# Tuning a minibinder against a sorcin-like protein

The starting design is a helical minibinder of 66 residues, set against a sorcin-like protein from Dermacentor, or possibly one domain of it.

Target sequence: MDALQMYKSLSQLNDWPTQRPISRLTAKFVLDYVLTSGISDDVELVSLAYRAIECWASVFQHFDPEDQGFIPSDVFHEALSASGYNVSKYYVRCLLRASERLGQVSFDNFVKACATTAKVHP

Starting design: MDELEKVLEILLARFKKEAGNSERDKKIKKRLEKIIKKFKKTGDIKHVEEAATIILRYWFEKEDED

Computed backbone of the complex, before any changes:
């Protein structure tokens, strides 16, 4: 399975909370994460990816109750913690510098950030 | 401290595997090598943060190439 196949499969399933689409690049981040599971079956890989995004989207929605599609940079660490990631402020600072634009983190970049964190933190 | 160093090792391994031979990628590789050397000399965590930030920004801004 490659990133384009993952992107197309996830785009057909786009019914997670917020219902905001993810980019092809973000689908690559999610694919790279779920491949660490050791699953070889494409259907199971997509199912795992969908459940991960569903979880992350639920957290994002909590911090974006007005459904603006962005969360403020100052709640980013709290949002990662709510997603289940116990990470240092030093790591979060680095990740935020890649994730934020004009003091806000988009849903698409939040998913990239969560997928990255899940992959590098066993 | 130890967490971020372990994260940087993972990010560097991925960068080396996936980075191409473009002039941009080669410049980033050289910059990372300099930063890693400074970290090894000084022990200052700022260098680990700088290197991790560079790689993360590179990946977040990289377009899908296929």
């Amino acid at each position: 399975m490659d990133a384009l196949q993952m992107y197309k499969s996830l785009s057909q399933l786009n019914d997670w909370p917020t219902q905001r689409p993810i980019s092809r690049l973000t689908a690559k981040f999610v694919l790279d994460y779920v491949l660490t599971s050791g699953i070889s079956d494409d259907v199971e890989l997509v199912s795992l990816a969908y459940r991960a995004i569903e979880c992350w989207a639920s957290v994002f929605q909590h911090f974006d109750p007005e459904d603006q599609g962005f969360i403020p940079s100052d709640v980013f660490h709290e949002a990662l913690s709510a997603s289940g990631y116990n990470v240092s402020k030093y790591y979060v600072r680095c990740l935020l510098r890649a994730s934020e634009r004009l003091g806000q983190v988009s849903f698409d970049n939040f998913v990239k950030a969560c997928a990255t964190t899940a992959k590098v933190h066993p | 401290m130890d967490e971020l160093e372990k994260v940087l090792e993972i990010l560097l391994a991925r960068f080396k595997k996936e980075a191409g031979n473009s002039e941009r990628d080669k410049k980033i590789k050289k910059r990372l090598e300099k930063i890693i050397k400074k970290f090894k000399k000084t022990g200052d965590i700022k260098h680990v943060e700088e290197a991790a930030t560079i790689i993360l920004r590179y990946w977040f801004e990289k377009e899908d190439e296929d």

All structures and shifts in binding here are computed, not measured.

Binder helix 1 lays Leu4, Val7 and Ile10 on a patch formed by target Tyr91, Cys94 and Val120, while its Glu3 hydrogen-bonds to target Ser88 and His121. Helix 3 follows the target from Arg93 to Ser99 and sets Phe60 among target residues including Phe29, Ala98 and Ala113. Salt bridges border these contacts. Each variant is built on and compared with the template, the best design so far, and changes are always in the binder.

## 1. Leu4 to Trp, Arg57 to Leu

Changing Leu4 to Trp and Arg57 to Leu is predicted to weaken binding. Trp4 adds contact with target Tyr90, but neighbouring binder Glu3 loses hydrogen bonds to target His121 and the Ser88 backbone. Leu57 keeps target Ala98 while giving up the packing and backbone hydrogen bond with Arg97. Either change could be responsible.

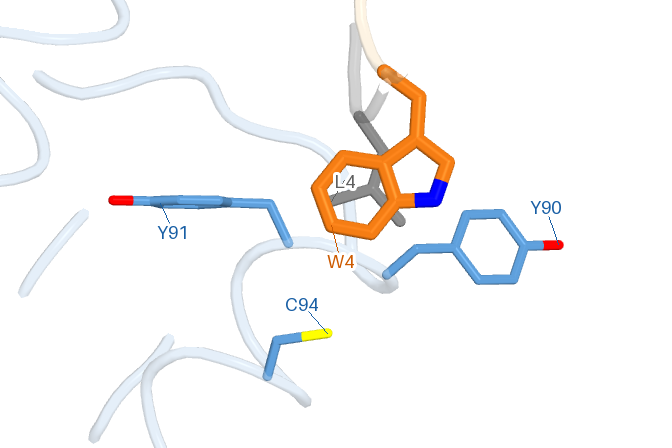
Leu4 to Trp beside target Tyr90, Tyr91 and Cys94, with the old side chain gray, the new one orange and target residues blue. These views use one predicted model apiece and draw its polar contacts as dashes; the text goes by what most predictions agree on, which may be fewer bonds.

## 2. Ala52 to Tyr, Asp66 to Glu

With Ala52 to Tyr and Asp66 to Glu, the variant scores below the template. Tyr52 reaches beyond target Cys94 to Tyr90 and Tyr91, yet binder Glu3 leaves target Ser88, and residue 66 loses its backbone hydrogen bond to target Arg24. The large ring may displace helix 1.

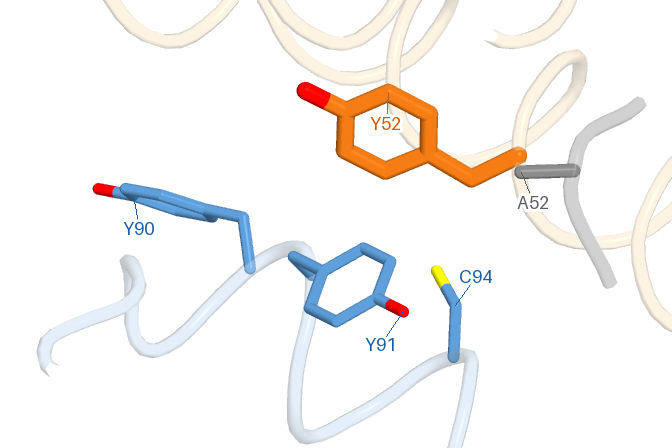
Ala52 to Tyr with target Tyr90, Tyr91 and Cys94.

## 3. Leu56 to Trp, Asp66 to Gln

After Leu56 to Trp and Asp66 to Gln, predicted affinity falls. Trp56 keeps target Cys94 and Leu95 and adds Tyr91 and Thr116, but binder Ala52 comes off Cys94, perhaps through crowding. Gln66 also releases target Arg24, so the cause is not isolated.

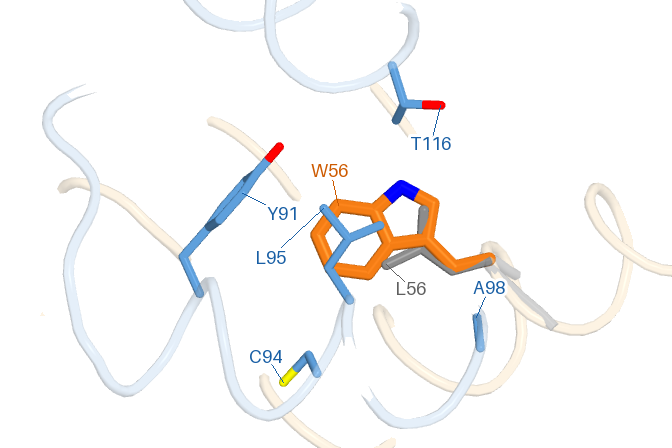
Leu56 to Trp among target Tyr91, Cys94, Leu95 and Thr116.

## 4. Trp59 to Met

Trp59 to Met is predicted to strengthen binding, and this variant becomes the template. Both side chains rest on target Phe29, so the contacts alone do not explain the gain. A flexible thioether may fit that ring more comfortably than a rigid indole.

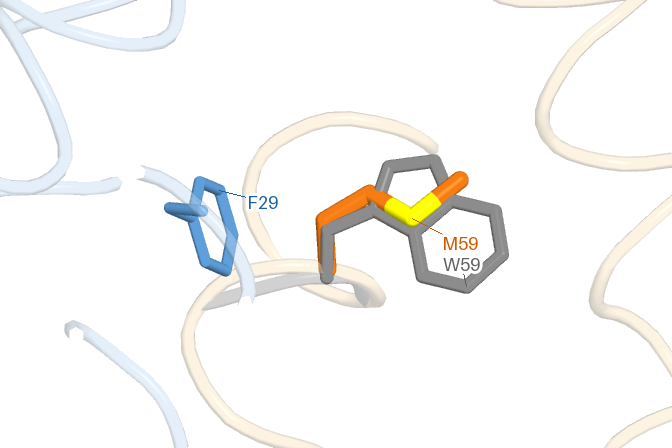
Trp59 to Met beside target Phe29.

## 5. Leu4 to Phe, Phe60 to Tyr, Glu61 to Arg, Asp64 to Leu

Combining Leu4 to Phe, Phe60 to Tyr, Glu61 to Arg and Asp64 to Leu is inferior by the score. Tyr60 gains hydrogen bonds to target Thr116 and the Lys112 backbone but loses Ser99 and Ala113. Arg61 puts a like charge beside target Arg101, where there was a salt bridge. Phe4 trades target Cys94 for Tyr90, binder Glu3 loses target Ser88, and Leu64 drops a marginal contact with target Leu25. Several costs may add up.

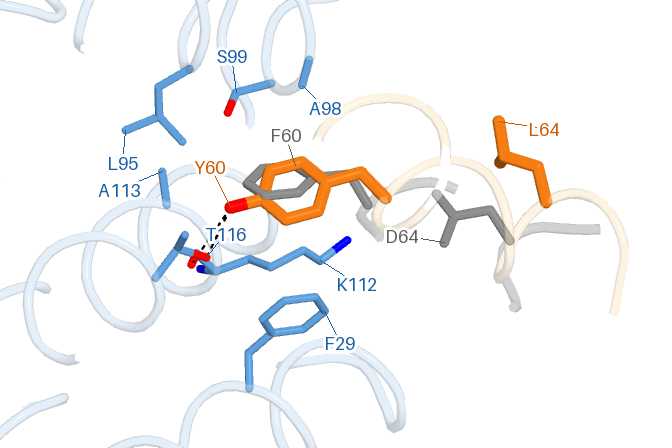
Phe60 to Tyr and Asp64 to Leu, with target Phe29, Lys112, Ala113 and Thr116.

## 6. Met1 to Tyr, Thr53 to Asp, Arg57 to Met, Glu63 to Trp

The variant carrying Met1 to Tyr, Thr53 to Asp, Arg57 to Met and Glu63 to Trp scores far below the template. Asp53 gains a salt bridge to target Arg97 but also lies against Cys94, where shielding a charge from water may be costly. Met57 loses the hydrogen bond to the Arg97 backbone, and binder Glu3 separates from target Ser88. Residue 1 stays on target Tyr90, and residue 63 still has no stable partner.

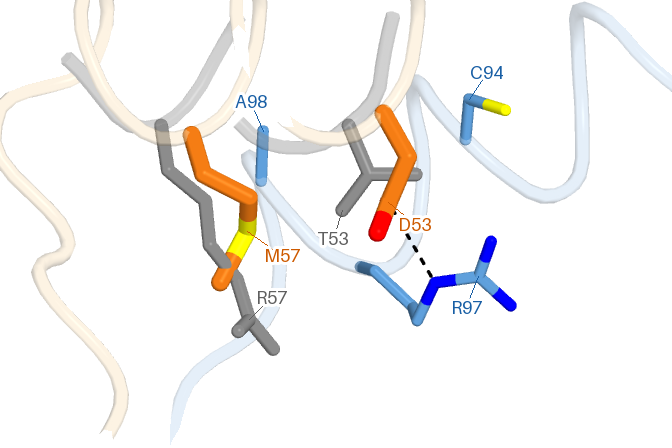
Arg57 to Met and Thr53 to Asp near target Cys94, Arg97 and Ala98.

## 7. Glu49 to Leu, Glu61 to Gln

With Glu49 to Leu and Glu61 to Gln, predicted affinity falls. Salt bridges to target Arg93 and Arg101 both disappear. Leu49 keeps target Cys94 and adds Tyr90, which apparently does not make up for the lost charge pairing.

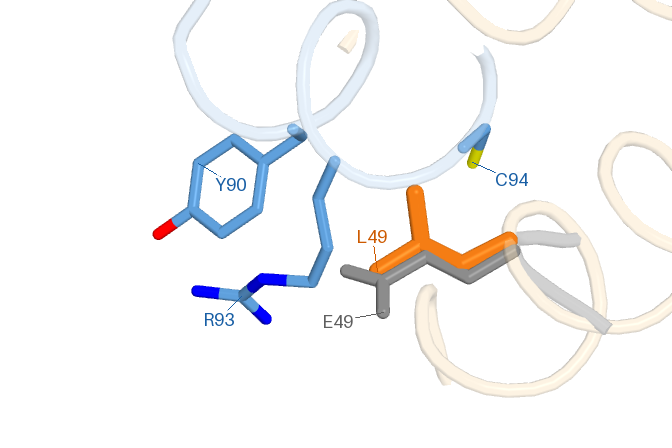
Glu49 to Leu with target Tyr90, Arg93 and Cys94.

## 8. Lys34 to Ile, Ala52 to Val, Tyr58 to Trp, Lys62 to Pro

Together, Lys34 to Ile, Ala52 to Val, Tyr58 to Trp and Lys62 to Pro score above the template, and all four are carried forward. Val52 offers target Cys94 a little more nonpolar surface than alanine, and Pro62 settles on target Leu25, which lysine only grazes. Positions 34 and 58 remain off the interface. Snugger packing is plausible, but no single change can take the credit.

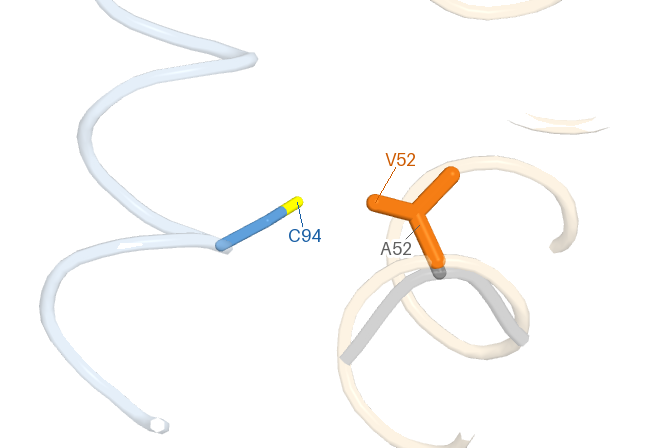
Ala52 to Val beside target Cys94.

## 9. Glu3 to Ile

Glu3 to Ile alone is predicted to weaken binding. Glutamate hydrogen-bonds to target Ser88 and His121, whereas isoleucine has no polar group and merely brushes His121. This isolated change suggests that disturbing Glu3 also contributes to earlier losses.

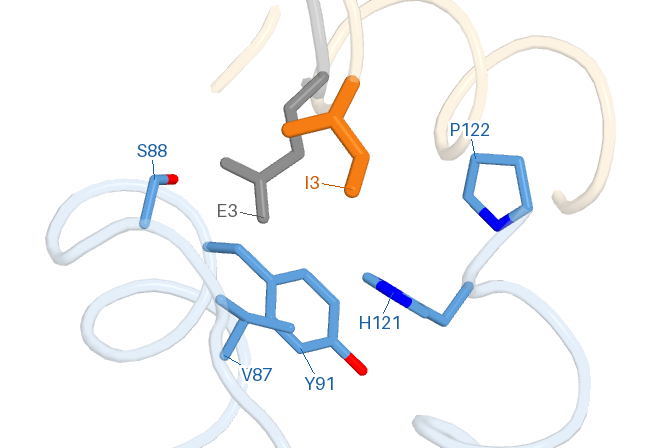
Glu3 to Ile near target Ser88, Tyr91 and His121.

## 10. Leu11 to Phe

Leu11 to Phe leaves predicted affinity about level and is not kept. Leucine scarcely reaches target Val120, while the ring lies against both Val120 and Thr116. Extra contact need not bring a better score.

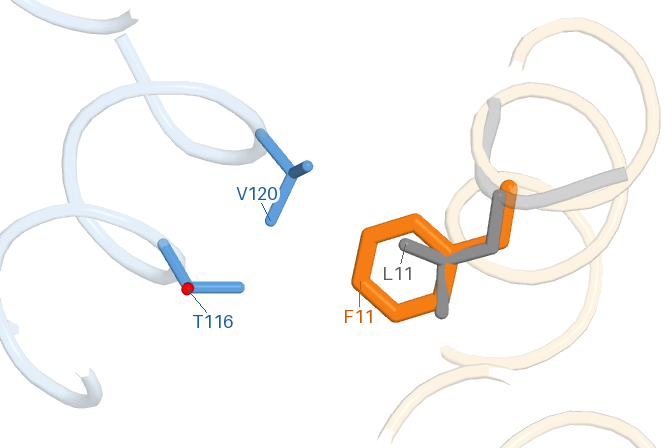
Leu11 to Phe with target Thr116 and Val120.

## 11. Asp2 to Ser, Arg57 to Ile

With Asp2 to Ser and Arg57 to Ile, predicted affinity rises, giving a new template. Ile57 loses the backbone hydrogen bond to target Arg97 but stays against Arg97 and Ala98. Removing a positive charge beside that arginine while preserving packing may help, although Met57 does likewise in variant 6, where other changes could mask a benefit. Residue 2 has no lasting target contact in either form, but may contribute indirectly.

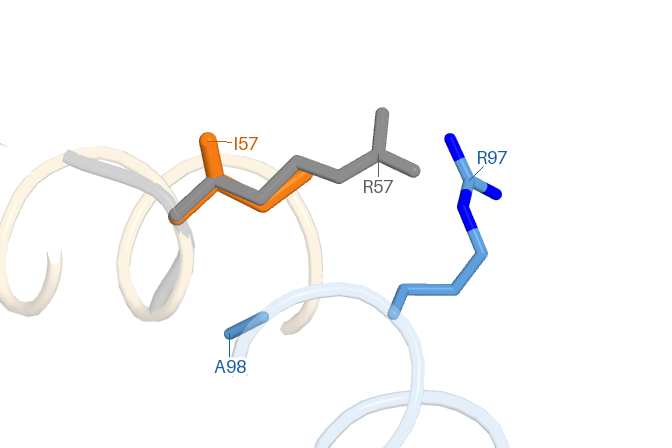
Arg57 to Ile beside target Arg97 and Ala98.

## 12. Val7 to Ile

Val7 to Ile scores about the same as the template, so valine stays. Both residues touch target Tyr91 and Val120, and the site seems to accept an extra carbon without rewarding it.

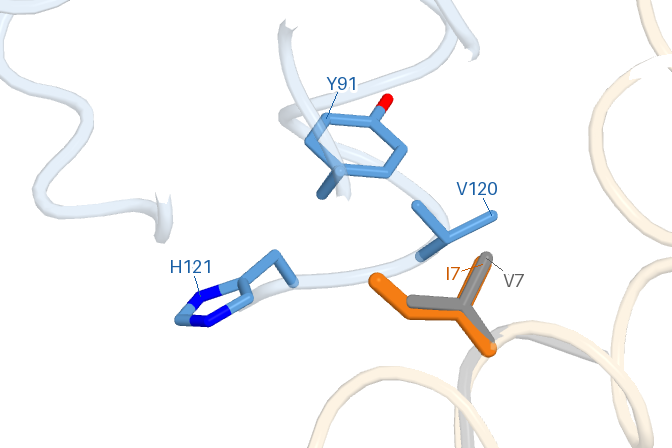
Val7 to Ile with target Tyr91, Val120 and His121.

## 13. Glu3 to Gln, Leu56 to Ala, Phe60 to Asn, Glu61 to Lys

The set Glu3 to Gln, Leu56 to Ala, Phe60 to Asn and Glu61 to Lys is far inferior by the score. The binder cannot be placed reliably, so its new contacts are unknown. In the template, Leu56 covers target Cys94 and Leu95, and Phe60 sits between target Phe29 and Ala113. Losing that nonpolar bulk probably hurts, though both glutamates are replaced too.

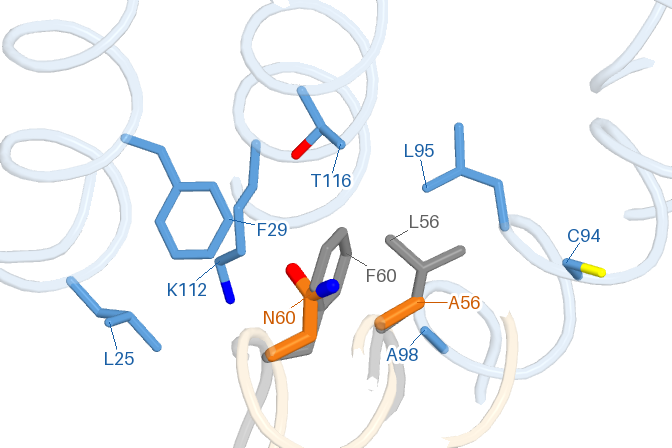
Phe60 to Asn and Leu56 to Ala, with target Phe29, Cys94, Leu95 and Ala98.

## 14. Lys17 to Arg, Lys38 to Leu, Ile54 to Thr, Glu61 to Thr

Lys17 to Arg, Lys38 to Leu, Ile54 to Thr and Glu61 to Thr together hardly move the score, and the template stands. Thr61 gives up the salt bridge to target Arg101, Arg17 approaches the like charge of target Lys119, and binder Thr53 gains target Cys94. Positions 38 and 54 stay clear of the target. The Arg101 bridge looks dispensable here.

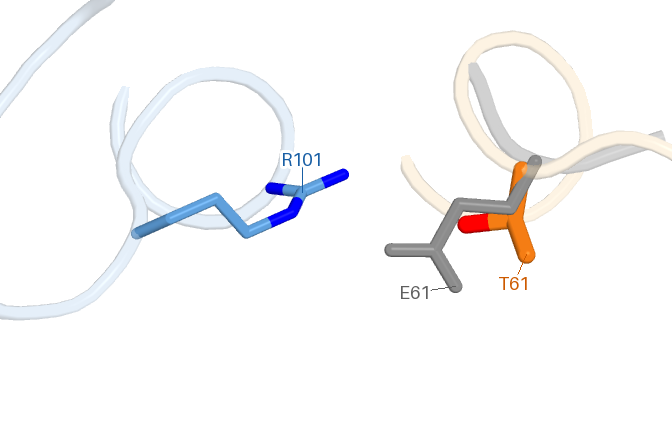
Glu61 to Thr beside target Arg101.

## 15. Val7 to Ala, Ile57 to His

Pairing Val7 to Ala with Ile57 to His scores below the template. Ala7 keeps target Tyr91 but loses Val120, which binder Leu11 now touches. His57 only skims target Arg97 and Ala98. Thinner nonpolar packing at either site could explain the drop.

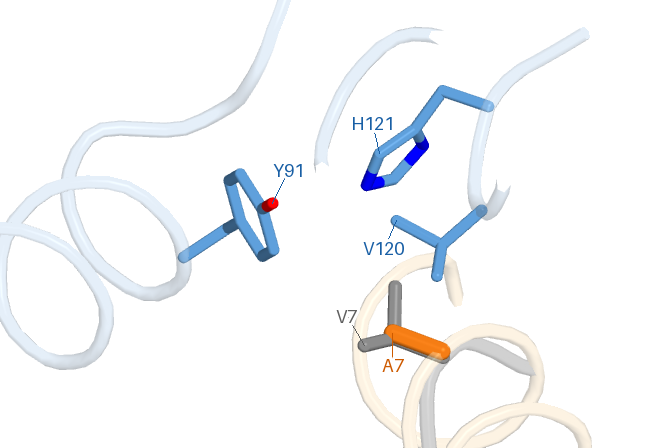
Val7 to Ala with target Tyr91, Val120 and His121.

## 16. Leu4 to Phe, Phe60 to Met

After Leu4 to Phe and Phe60 to Met, predicted affinity falls steeply. Met60 retains target Ala98, Lys112 and Ala113 but loses Phe29 and Ser99, suggesting that it fills this site less fully than a ring. Phe4 adds target Cys94, while binder Glu3 again loses target Ser88. Both changes may contribute.

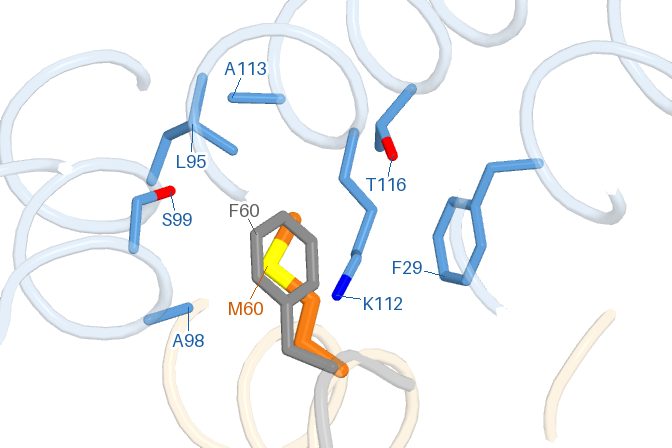
Phe60 to Met among target Phe29, Ala98, Ser99, Lys112 and Ala113.

## 17. Thr53 to Val, Glu61 to Trp

Thr53 to Val with Glu61 to Trp roughly ties the template and is not adopted. Val53 touches target Cys94 as well as Arg97, though binder Ile57 loses Arg97. Trp61 swaps the salt bridge for packing against target Arg101 and a hydrogen bond to the Ala98 backbone. Gains and losses may cancel.

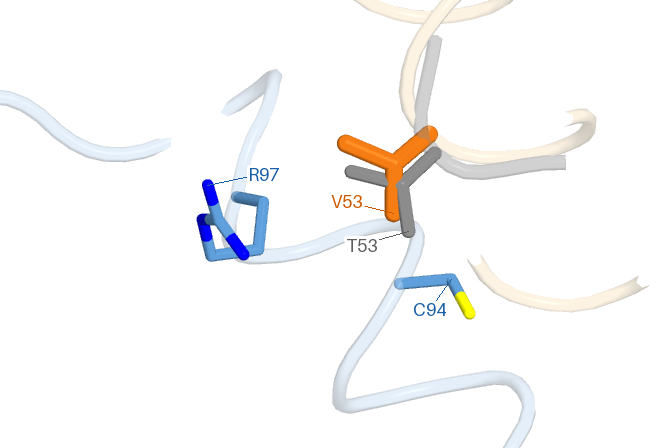
Thr53 to Val with target Cys94 and Arg97.

## The final design and what the target favors

The best design is variant 11, which scores far above the start and has a confidently predicted interface. It carries Asp2 to Ser, Lys34 to Ile, Ala52 to Val, Arg57 to Ile, Tyr58 to Trp, Trp59 to Met and Lys62 to Pro.

Final design: MSELEKVLEILLARFKKEAGNSERDKKIKKRLEIIIKKFKKTGDIKHVEEAVTIILIWMFEPEDED

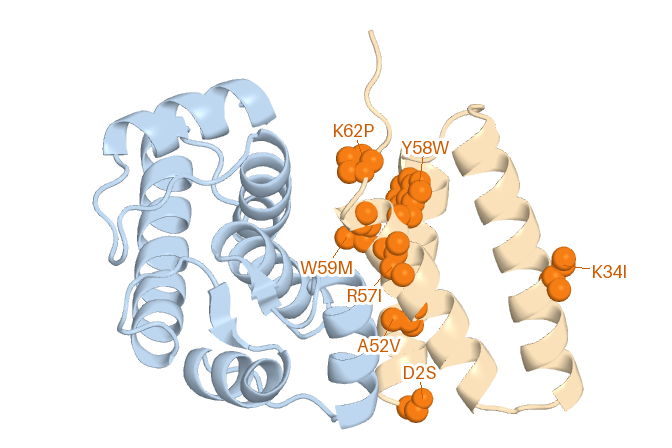
The final complex, with the target pale blue, the binder pale orange and side chains that differ from the start as orange spheres.

Along helix 3, the predictions favor moderately sized nonpolar side chains: Val52 and Leu56 on target Cys94, Ile57 on target Arg97 and Ala98, and Met59 on target Phe29. Phe60 supplies the aromatic anchor, and Pro62 extends the packing to target Leu25. Of these preferences, only Met59 is tested alone.

On helix 1, they favor Glu3 for its hydrogen bonds to target Ser88 and His121, leucine at position 4, and valine or isoleucine at 7. Glu49 appears worth keeping opposite target Arg93, while position 61 seems to tolerate threonine or tryptophan.

With the caution that most evidence comes from combined changes, the predictions argue against aromatic bulk at binder positions 4, 52 and 56, aspartate at 53, positive charge at 61, shrinking Val7 or Leu56, replacing Phe60, and any added packing that pulls Glu3 from its partners.